# Nanobody mutations at the surface of a viral tail protein

The target is a tail protein from a viral metagenome.

Target sequence: MNHKIQSVTLVTAGTRVRFSTSTAPWRAVTVRARPSNGSMTYVGSSDVAAGTGIQLDAGDTFTFGAEERTHSGISLASFYMDGDLAGDIVDYWAHN

Starting nanobody (VHH), numbered sequentially along the chain: QVQLQESGGGLVQAGGSLRLSCVASGRISSDDQMVWFRQAPGKERKFVAAIQDDKIGYAESVKGRFTISRDNAKNTVHLQMNSLKPEDTAVYYCHSYDYDTGDDYWGKGTQVTVSS

Folding the sequences together gives this model.
């Protein structure tokens, strides 16, 4: 089973951070707001912001694509994070 | 493969200044994340400052005292630390995140000790 485990750091609050430019297809991407985060983070597409993405408190997890076995694949290039506090981190696990 | 090496740490009196450098031995793109973290003994590694493209962010505890900058020609990231306090004492680590591959790299750290 192939997988990629990494983290992205919010540099400026309110400015989205892309997960990666890689277009490699995955079956699922699991994200976790790092437990030591000081505020809210958001994960979504290129329009991510408060109210437009999956909202994560510190320690929260979410899995994209886990329930759609006919999905053509999802890429890290389509994922972005944003948040309320510079230095907050989203961990991600891309897997098949 | 990228190797990161920090330098510029040392012992300094409170109120003093230090300039840390992080030199990369491989290719670093301007859109890669370059982050300084620090870790005090027995504590978790904490965010200090980050630079990515034209964006810069700081932890609240260092805003106004620390300045991160990048010299792309020399594959080097700097952390200018002014008005140092005893609570700034830690091992400072440089971290890079390669957007193309999703790989990350860590330096071995440089010790900063601020005496009261």
């Amino acid at each position: 089973m192939n997988h990629k485990i990494q983290s992205v750091t919010l540099v400026t609050a309110g400015t989205r951070v892309r997960f990666s430019t890689s277009t490699a297809p995955w079956r699922a991407v699991t994200v976790r707001a790092r437990p030591s985060n000081g505020s809210m983070t958001y994960v979504g597409s290129s329009d991510v912001a408060a109210g437009t993405g999956i909202q994560l408190d510190a320690g929260d997890t979410f899995t994209f694509g886990a329930e759609e076995r006919t999905h053509s694949g999802i890429s890290l290039a389509s994922f972005y994070m944003d948040g309320d506090l510079a230095g907050d981190i989203v961990d991600y696990w891309a897997h098949n | 493969q990228v190797q990161l090496q920090e330098s510029g740490g040392g012992l300094v009196q409170a109120g003093g200044s230090l300039r840390l450098s992080c030199v990369a031995s491989g290719r670093i793109s301007s859109d890669d994340q370059m982050v300084w973290f620090r870790q005090a003994p027995g504590k978790e590694r904490k965010f200090v400052a980050a630079i990515q493209d034209d964006k810069i962010g700081y932890a609240e505890s260092v805003k106004g005292r620390f300045t991160i900058s990048r010299d792309n020609a020399k594959n080097t990231v700097h952390l200018q630390m002014n008005s140092l306090k005893p609570e700034d004492t830690a091992v400072y680590y440089c971290h890079s995140y390669d957007y193309d591959t999703g790989d990350d790299y860590w330096g071995k750290g440089t010790q900063v000790t601020v005496s009261s």

All structures and outcomes here are computed predictions, and none is a laboratory measurement.

## G57E/G102E

Problem: What happens when glutamate replaces the binder's Gly57 in CDR2 and Gly102 in CDR3?

Solution: G57E/G102E is predicted to be severely damaging. Originally, Gly57 grazes target Val11 and Ala86, and the Gly102 backbone hydrogen-bonds to target Gln6. The variant cannot be placed reliably. Added bulk or charge may be responsible, at either site.

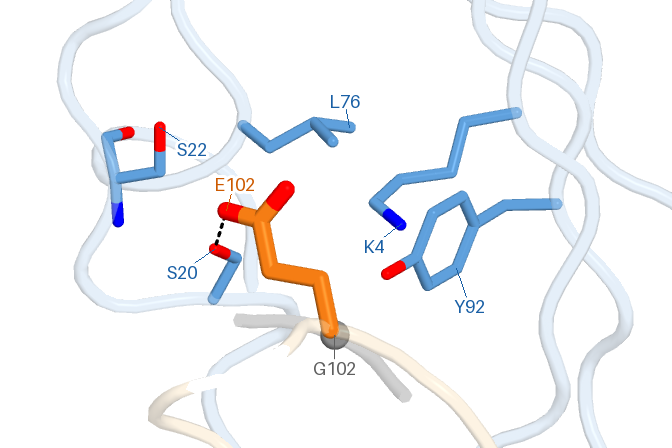
G102E is shown with the old residue in gray, the new side chain in orange, and target Lys4, Ser20 and Leu76 in blue. Only one of the repeated predictions is pictured each time, with dashes for its possible hydrogen bonds; the text follows the consensus of the predictions, so the two can differ.

## G57P/D100G

Problem: How does the binder fare with proline at 57 and glycine replacing Asp100 in CDR3?

Solution: G57P/D100G ranks far worse than the running best, still the starting design. Asp100 originally hydrogen-bonds to target Thr21, but the variant has no dependable pose for comparison. Proline restricts a backbone and glycine loosens it, so either loop could change shape.

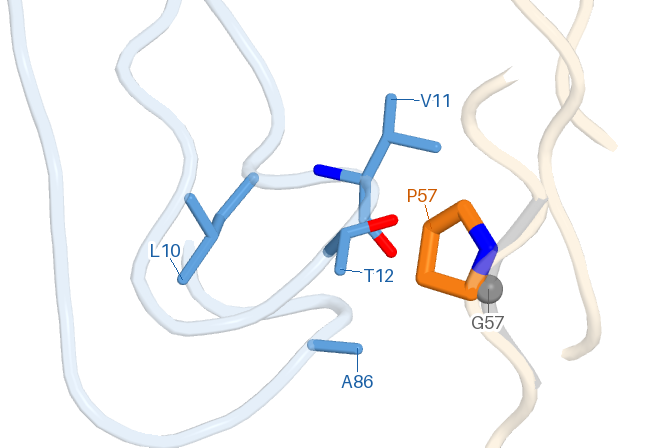
An overlay shows G57P beside target Val11, Thr12 and Ala86.

## D100E

Problem: Does lengthening the binder's acidic side chain at 100 matter?

Solution: D100E is predicted to be tolerated, without a gain, and is not kept. The hydrogen bond to target Thr21 gives way to one from the Glu100 backbone to target Ser20, suggesting that the aspartate's bond is replaceable.

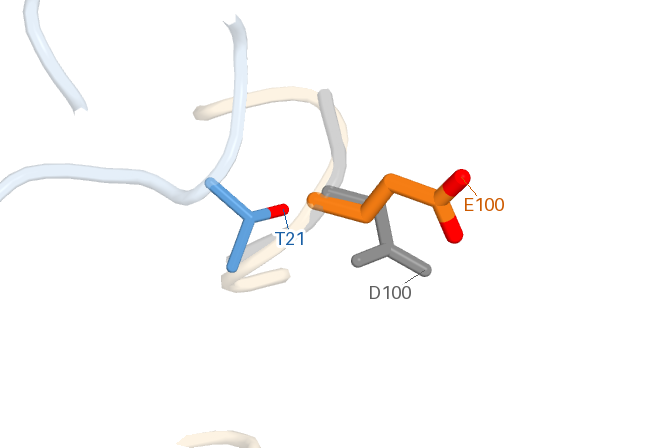
D100E is shown beside target Thr21.

## I56T/D100E

Problem: What if D100E comes with threonine in place of the binder's Ile56 in CDR2?

Solution: I56T/D100E ranks about level with the running best, which stays. Thr56 keeps the backbone hydrogen bond to target Thr12, while Glu100 gives up the bond to target Thr21 and only skims that loop. Elsewhere, binder Gly102 gains a backbone bond to target Lys4, and binder Lys55 loses contact with target Thr15. These shifts may cancel.

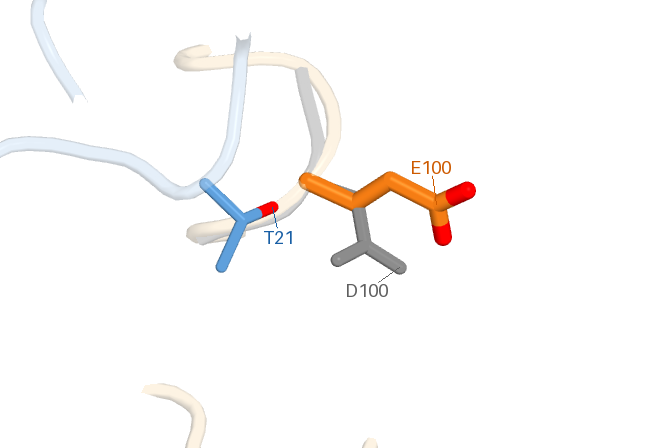
The D100E mutation of this pair appears with target Thr21.

## D104Q

Problem: What follows when the binder's Asp104 in CDR3 becomes a longer, neutral glutamine?

Solution: With D104Q, the modelled interface deteriorates sharply. Like the aspartate, Gln104 rests against target Gln6 and hydrogen-bonds to it, and it adds a bond to the backbone of target Ser7. These contacts do not explain the decline.

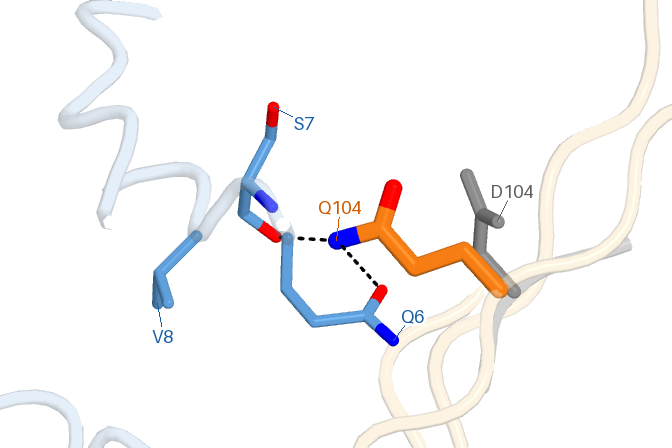
D104Q is shown with target Gln6, Ser7 and Val8.

## I56T

Problem: What does the polar threonine at binder position 56 do alone?

Solution: The predicted effect of I56T is neutral, and Ile56 stays. The hydrogen bond to target Thr12 survives, probably because it uses the binder's backbone, which both residues supply. Binder Lys55 again loses contact with target Thr15 at no evident cost.

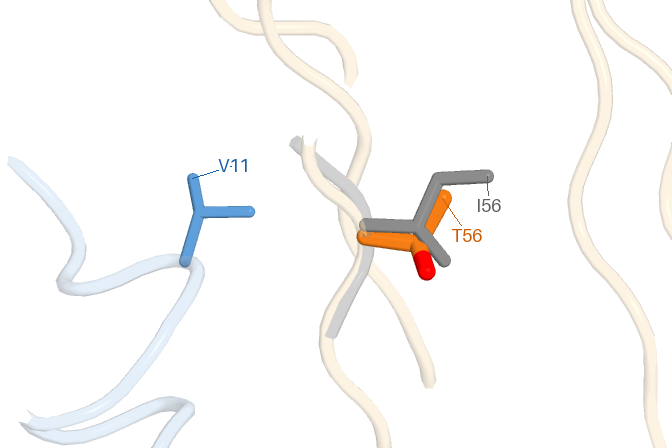
I56T is shown beside target Val11.

## D103L

Problem: How does a hydrophobic leucine compare with the binder's Asp103 in CDR3?

Solution: D103L ranks worse than the running best. Asp103 forms a salt bridge with target Lys4, whereas Leu103 merely brushes target Lys4 and Gln6. Leucine has a similar branched shape but no charge to pair with lysine, which probably accounts for the loss.

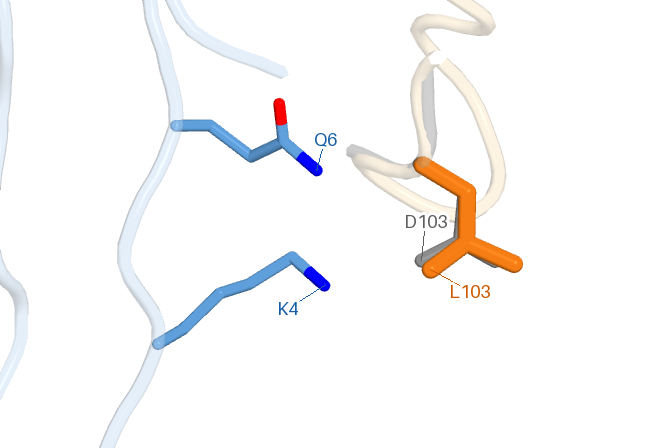
D103L is shown with target Lys4 and Gln6.

## G102A/D104Q

Problem: What if D104Q is accompanied by alanine at binder position 102?

Solution: G102A/D104Q is predicted to be tolerated, though it does not displace the running best. Ala102 retains the backbone hydrogen bond to target Gln6, adds one to target Lys4 and nestles against that lysine. Gln104 preserves the aspartate's contacts with target Gln6. Since D104Q alone ranks far worse, alanine appears to compensate, perhaps through its contact with the lysine.

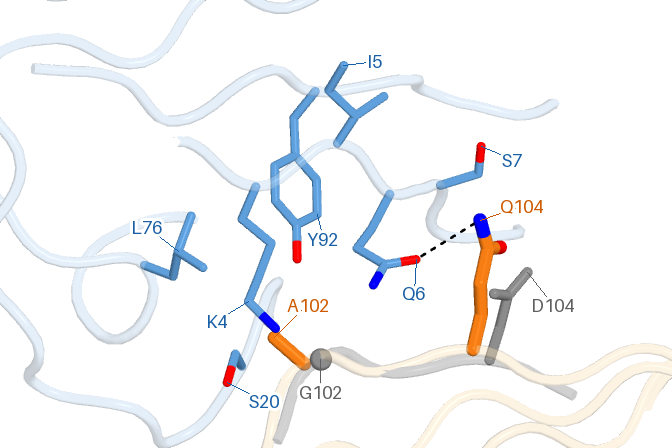
G102A/D104Q is shown with target Lys4, Gln6, Ser7 and Leu76.

## D100S/T101V

Problem: In the binder's CDR3, what comes of shrinking Asp100 to serine and turning Thr101 into valine?

Solution: D100S/T101V is predicted to be advantageous and becomes the running best, so both mutations carry forward. Ser100 lacks the aspartate's hydrogen bond to target Thr21 and only skirts target Ser20 to Ser22. Val101 keeps the backbone bond to target Lys4, and the backbone of binder Gly102 now bonds to that lysine too.

Removing a charge and swapping a hydroxyl for a methyl may help the loop settle against the target, but neither mutation can be credited separately.

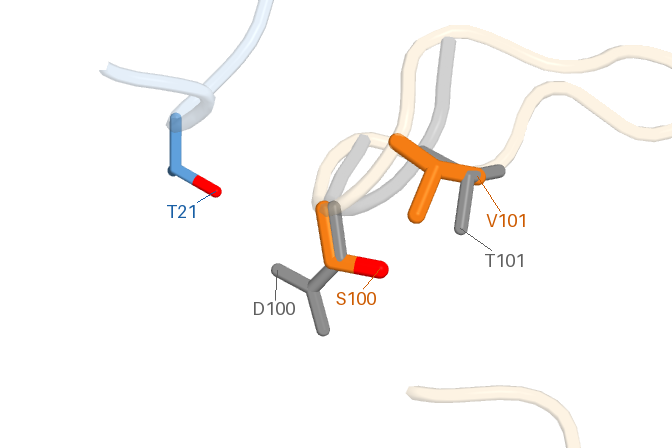
D100S/T101V is shown beside target Thr21.

## G57Y/Y99L

Problem: How does the binder respond to tyrosine at 57 and leucine replacing Tyr99 in CDR3?

Solution: The predicted effect of G57Y/Y99L is strongly negative. In the running best, Tyr99 lies against target Arg18, and its backbone hydrogen-bonds to target Ser20 and Thr21. The variant finds no convincing placement. A ring at 57 might crowd target Val11 and Ala86, although this pair alone cannot separate the mutations.

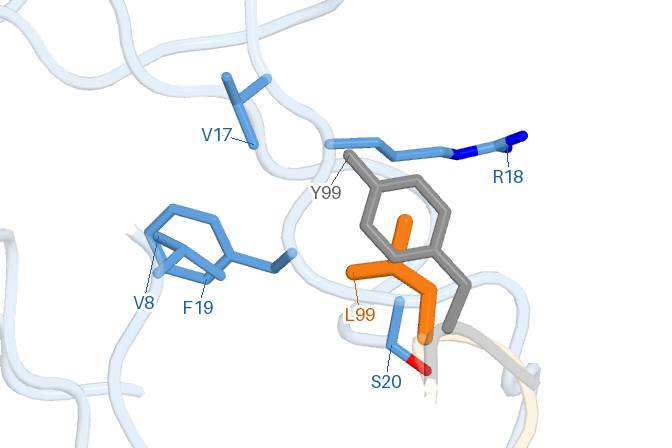
An overlay shows Y99L with target Val17, Arg18, Phe19 and Ser20.

## D104R

Problem: What does reversing the charge at binder position 104 do?

Solution: D104R ranks far worse. Arg104 maintains the contacts with target Gln6 and adds a hydrogen bond to target Ser7, but brings its positive charge near target Arg34. Binder Gly102 also loses its backbone bond to target Lys4. Repulsion may contribute, yet neutral glutamine alone also fares badly, so losing the short acidic side chain may matter in itself.

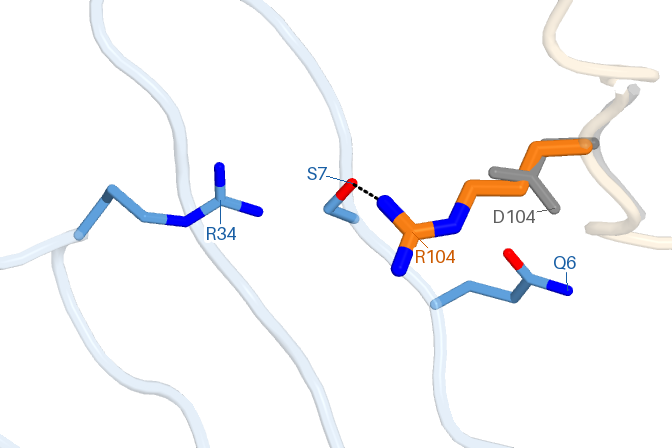
D104R is shown with target Gln6, Ser7 and Arg34.

## G57L/Y97W

Problem: What happens with leucine at binder position 57 and tryptophan for Tyr97 in CDR3?

Solution: G57L/Y97W is predicted to be highly damaging. In the running best, Tyr97 sits against target Gln6 and Val8 and hydrogen-bonds to target Tyr92 and the backbone of target Phe19. The variant docks differently, with Trp97 against target Gly44, Ser45, Phe64 and Phe79, and Leu57 against target Asp60 and Phe62. Either larger residue may fit the original site poorly, and tryptophan also lacks tyrosine's hydroxyl.

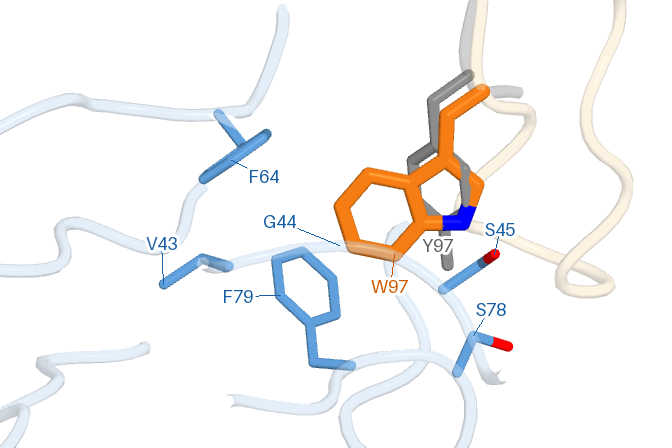
An overlay shows Y97W with target Gly44, Ser45, Phe64 and Phe79.

## G102L

Problem: How does leucine fare in place of the binder's Gly102?

Solution: The modelled interface deteriorates greatly with G102L. Leu102 touches target Lys4 and Leu76 and keeps the backbone bond to target Gln6, while binder Tyr99 gains contact with target Phe19. However, the backbone bonds from binder positions 101 and 102 to target Lys4 vanish, as does the bond from binder Asp104 to target Gln6. Leucine seems to displace the loop in a way the smaller alanine does not.

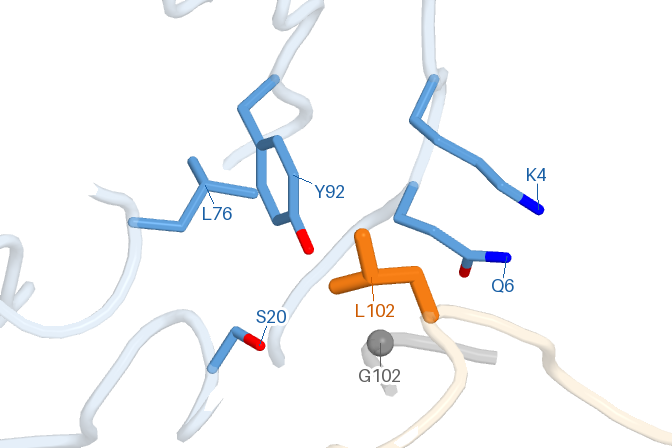
G102L is shown with target Lys4, Gln6 and Leu76.

## A50Y/I56A

Problem: In the binder's CDR2, what if Ala50 grows to tyrosine while Ile56 shrinks to alanine?

Solution: A50Y/I56A ranks far worse than the running best. Beforehand, Ala50 rests on target Val11 and the Ile56 backbone bonds to target Thr12. Afterwards, the binder's position is uncertain. A ring may not fit where a methyl already meets the target, though trimming Ile56 could also contribute.

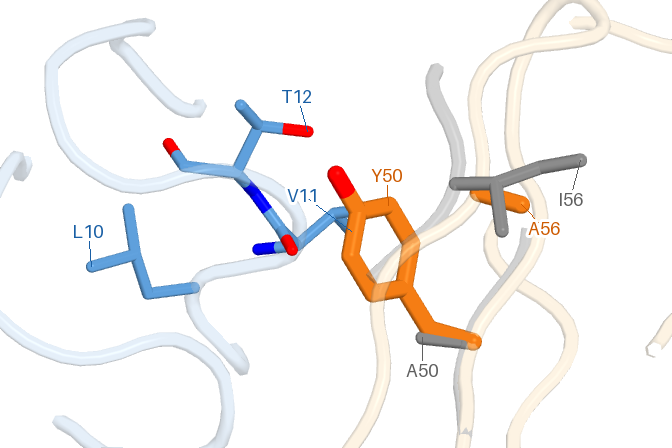
An overlay shows A50Y/I56A with target Leu10, Val11 and Thr12.

## Y99L

Problem: What does leucine at binder position 99 do when Gly57 is left in place?

Solution: With Y99L the modelled interface improves, and this variant becomes the running best. The backbone hydrogen bonds to target Ser20 and Thr21 persist, while the packing shifts from target Arg18 to Ser20. The more compact leucine may suit this target loop better. The result also points to G57Y as the harmful part of G57Y/Y99L.

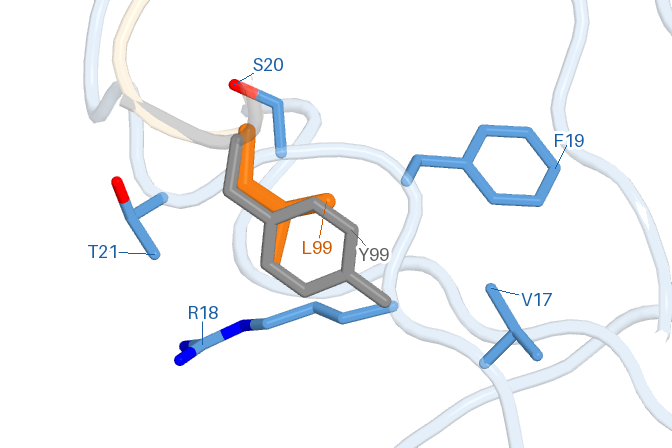
Y99L is shown with target Arg18, Phe19, Ser20 and Thr21.

## G57N/Y97E

Problem: How do asparagine at 57 and glutamate at 97 affect the binder?

Solution: G57N/Y97E has a large negative predicted effect. No reliable pose emerges, so the new contacts are unknown. Glutamate would put a charge where the Tyr97 ring meets the hydrophobic target Val8. However, every variant replacing Gly57 ranks far worse, so Y97E cannot be singled out.

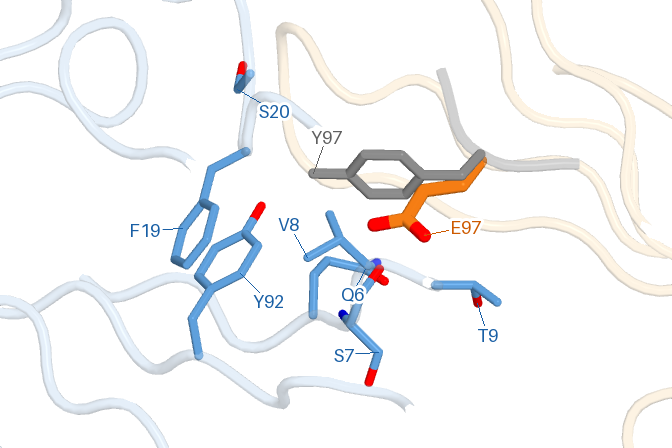
An overlay shows Y97E with target Gln6, Val8, Phe19 and Tyr92.

## G102Q/D103G

Problem: What results from glutamine at binder position 102 and glycine at 103?

Solution: G102Q/D103G is predicted to be damaging and is not kept. Gln102 retains the backbone bond to target Gln6, contacts target Leu76 and hydrogen-bonds to target Ser20, while binder Leu99 picks up target Arg18. However, target Lys4 loses both its backbone bond from 102 and its salt bridge from 103, and binder Asp104 disengages from target Gln6. The new contacts apparently do not repay these losses.

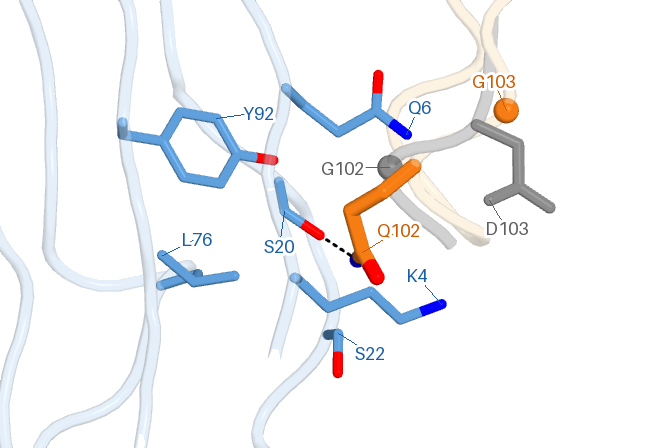
G102Q/D103G is shown with target Lys4, Gln6, Ser20 and Leu76.

## Y99L/D100S/T101V

The best design overall carries Y99L/D100S/T101V, all in CDR3. It ranks far better than the starting nanobody, and its interface is predicted with confidence.

Final sequence: QVQLQESGGGLVQAGGSLRLSCVASGRISSDDQMVWFRQAPGKERKFVAAIQDDKIGYAESVKGRFTISRDNAKNTVHLQMNSLKPEDTAVYYCHSYDLSVGDDYWGKGTQVTVSS

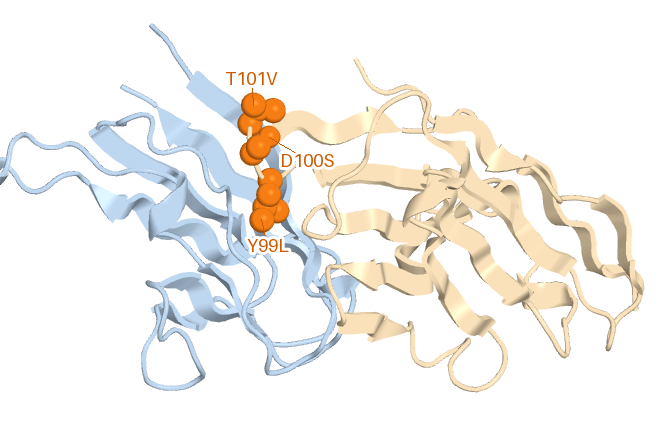
The whole complex shows the target in pale blue and the binder in pale orange, with the Y99L/D100S/T101V side chains as orange spheres.

## What does this target want from a binder?

The predictions favor a CDR3 whose backbone lies close enough to hydrogen-bond with target Lys4, Gln6, Ser20 and Thr21. In the binder, they prefer leucine to tyrosine at 99, and Ser100 with Val101 to the original pair. Position 102 appears to need a small residue, either glycine or, alongside D104Q, alanine. Aspartate is favored at 103, pairing with target Lys4, and at 104, facing target Gln6. Binder Tyr97 supplies both an aromatic surface and hydrogen bonds, though it is never mutated alone.

Outside CDR3, the modelled interface rests on binder Gln33 hydrogen-bonding to target Thr9, the framework aromatics Phe37 and Phe47 covering target Ile89, Thr9, Ala86 and Gly87, and the binder's small Ala50 meeting target Val11. Binder position 56 bonds through its backbone and accepts isoleucine or threonine.

The predictions argue against replacing the binder's Gly57, putting a large residue at 102 or possibly 50, removing the charge at 103, and placing arginine or an uncompensated glutamine at 104. Extra side-chain contacts are not favored when they cost the polar network around target Lys4 and Gln6.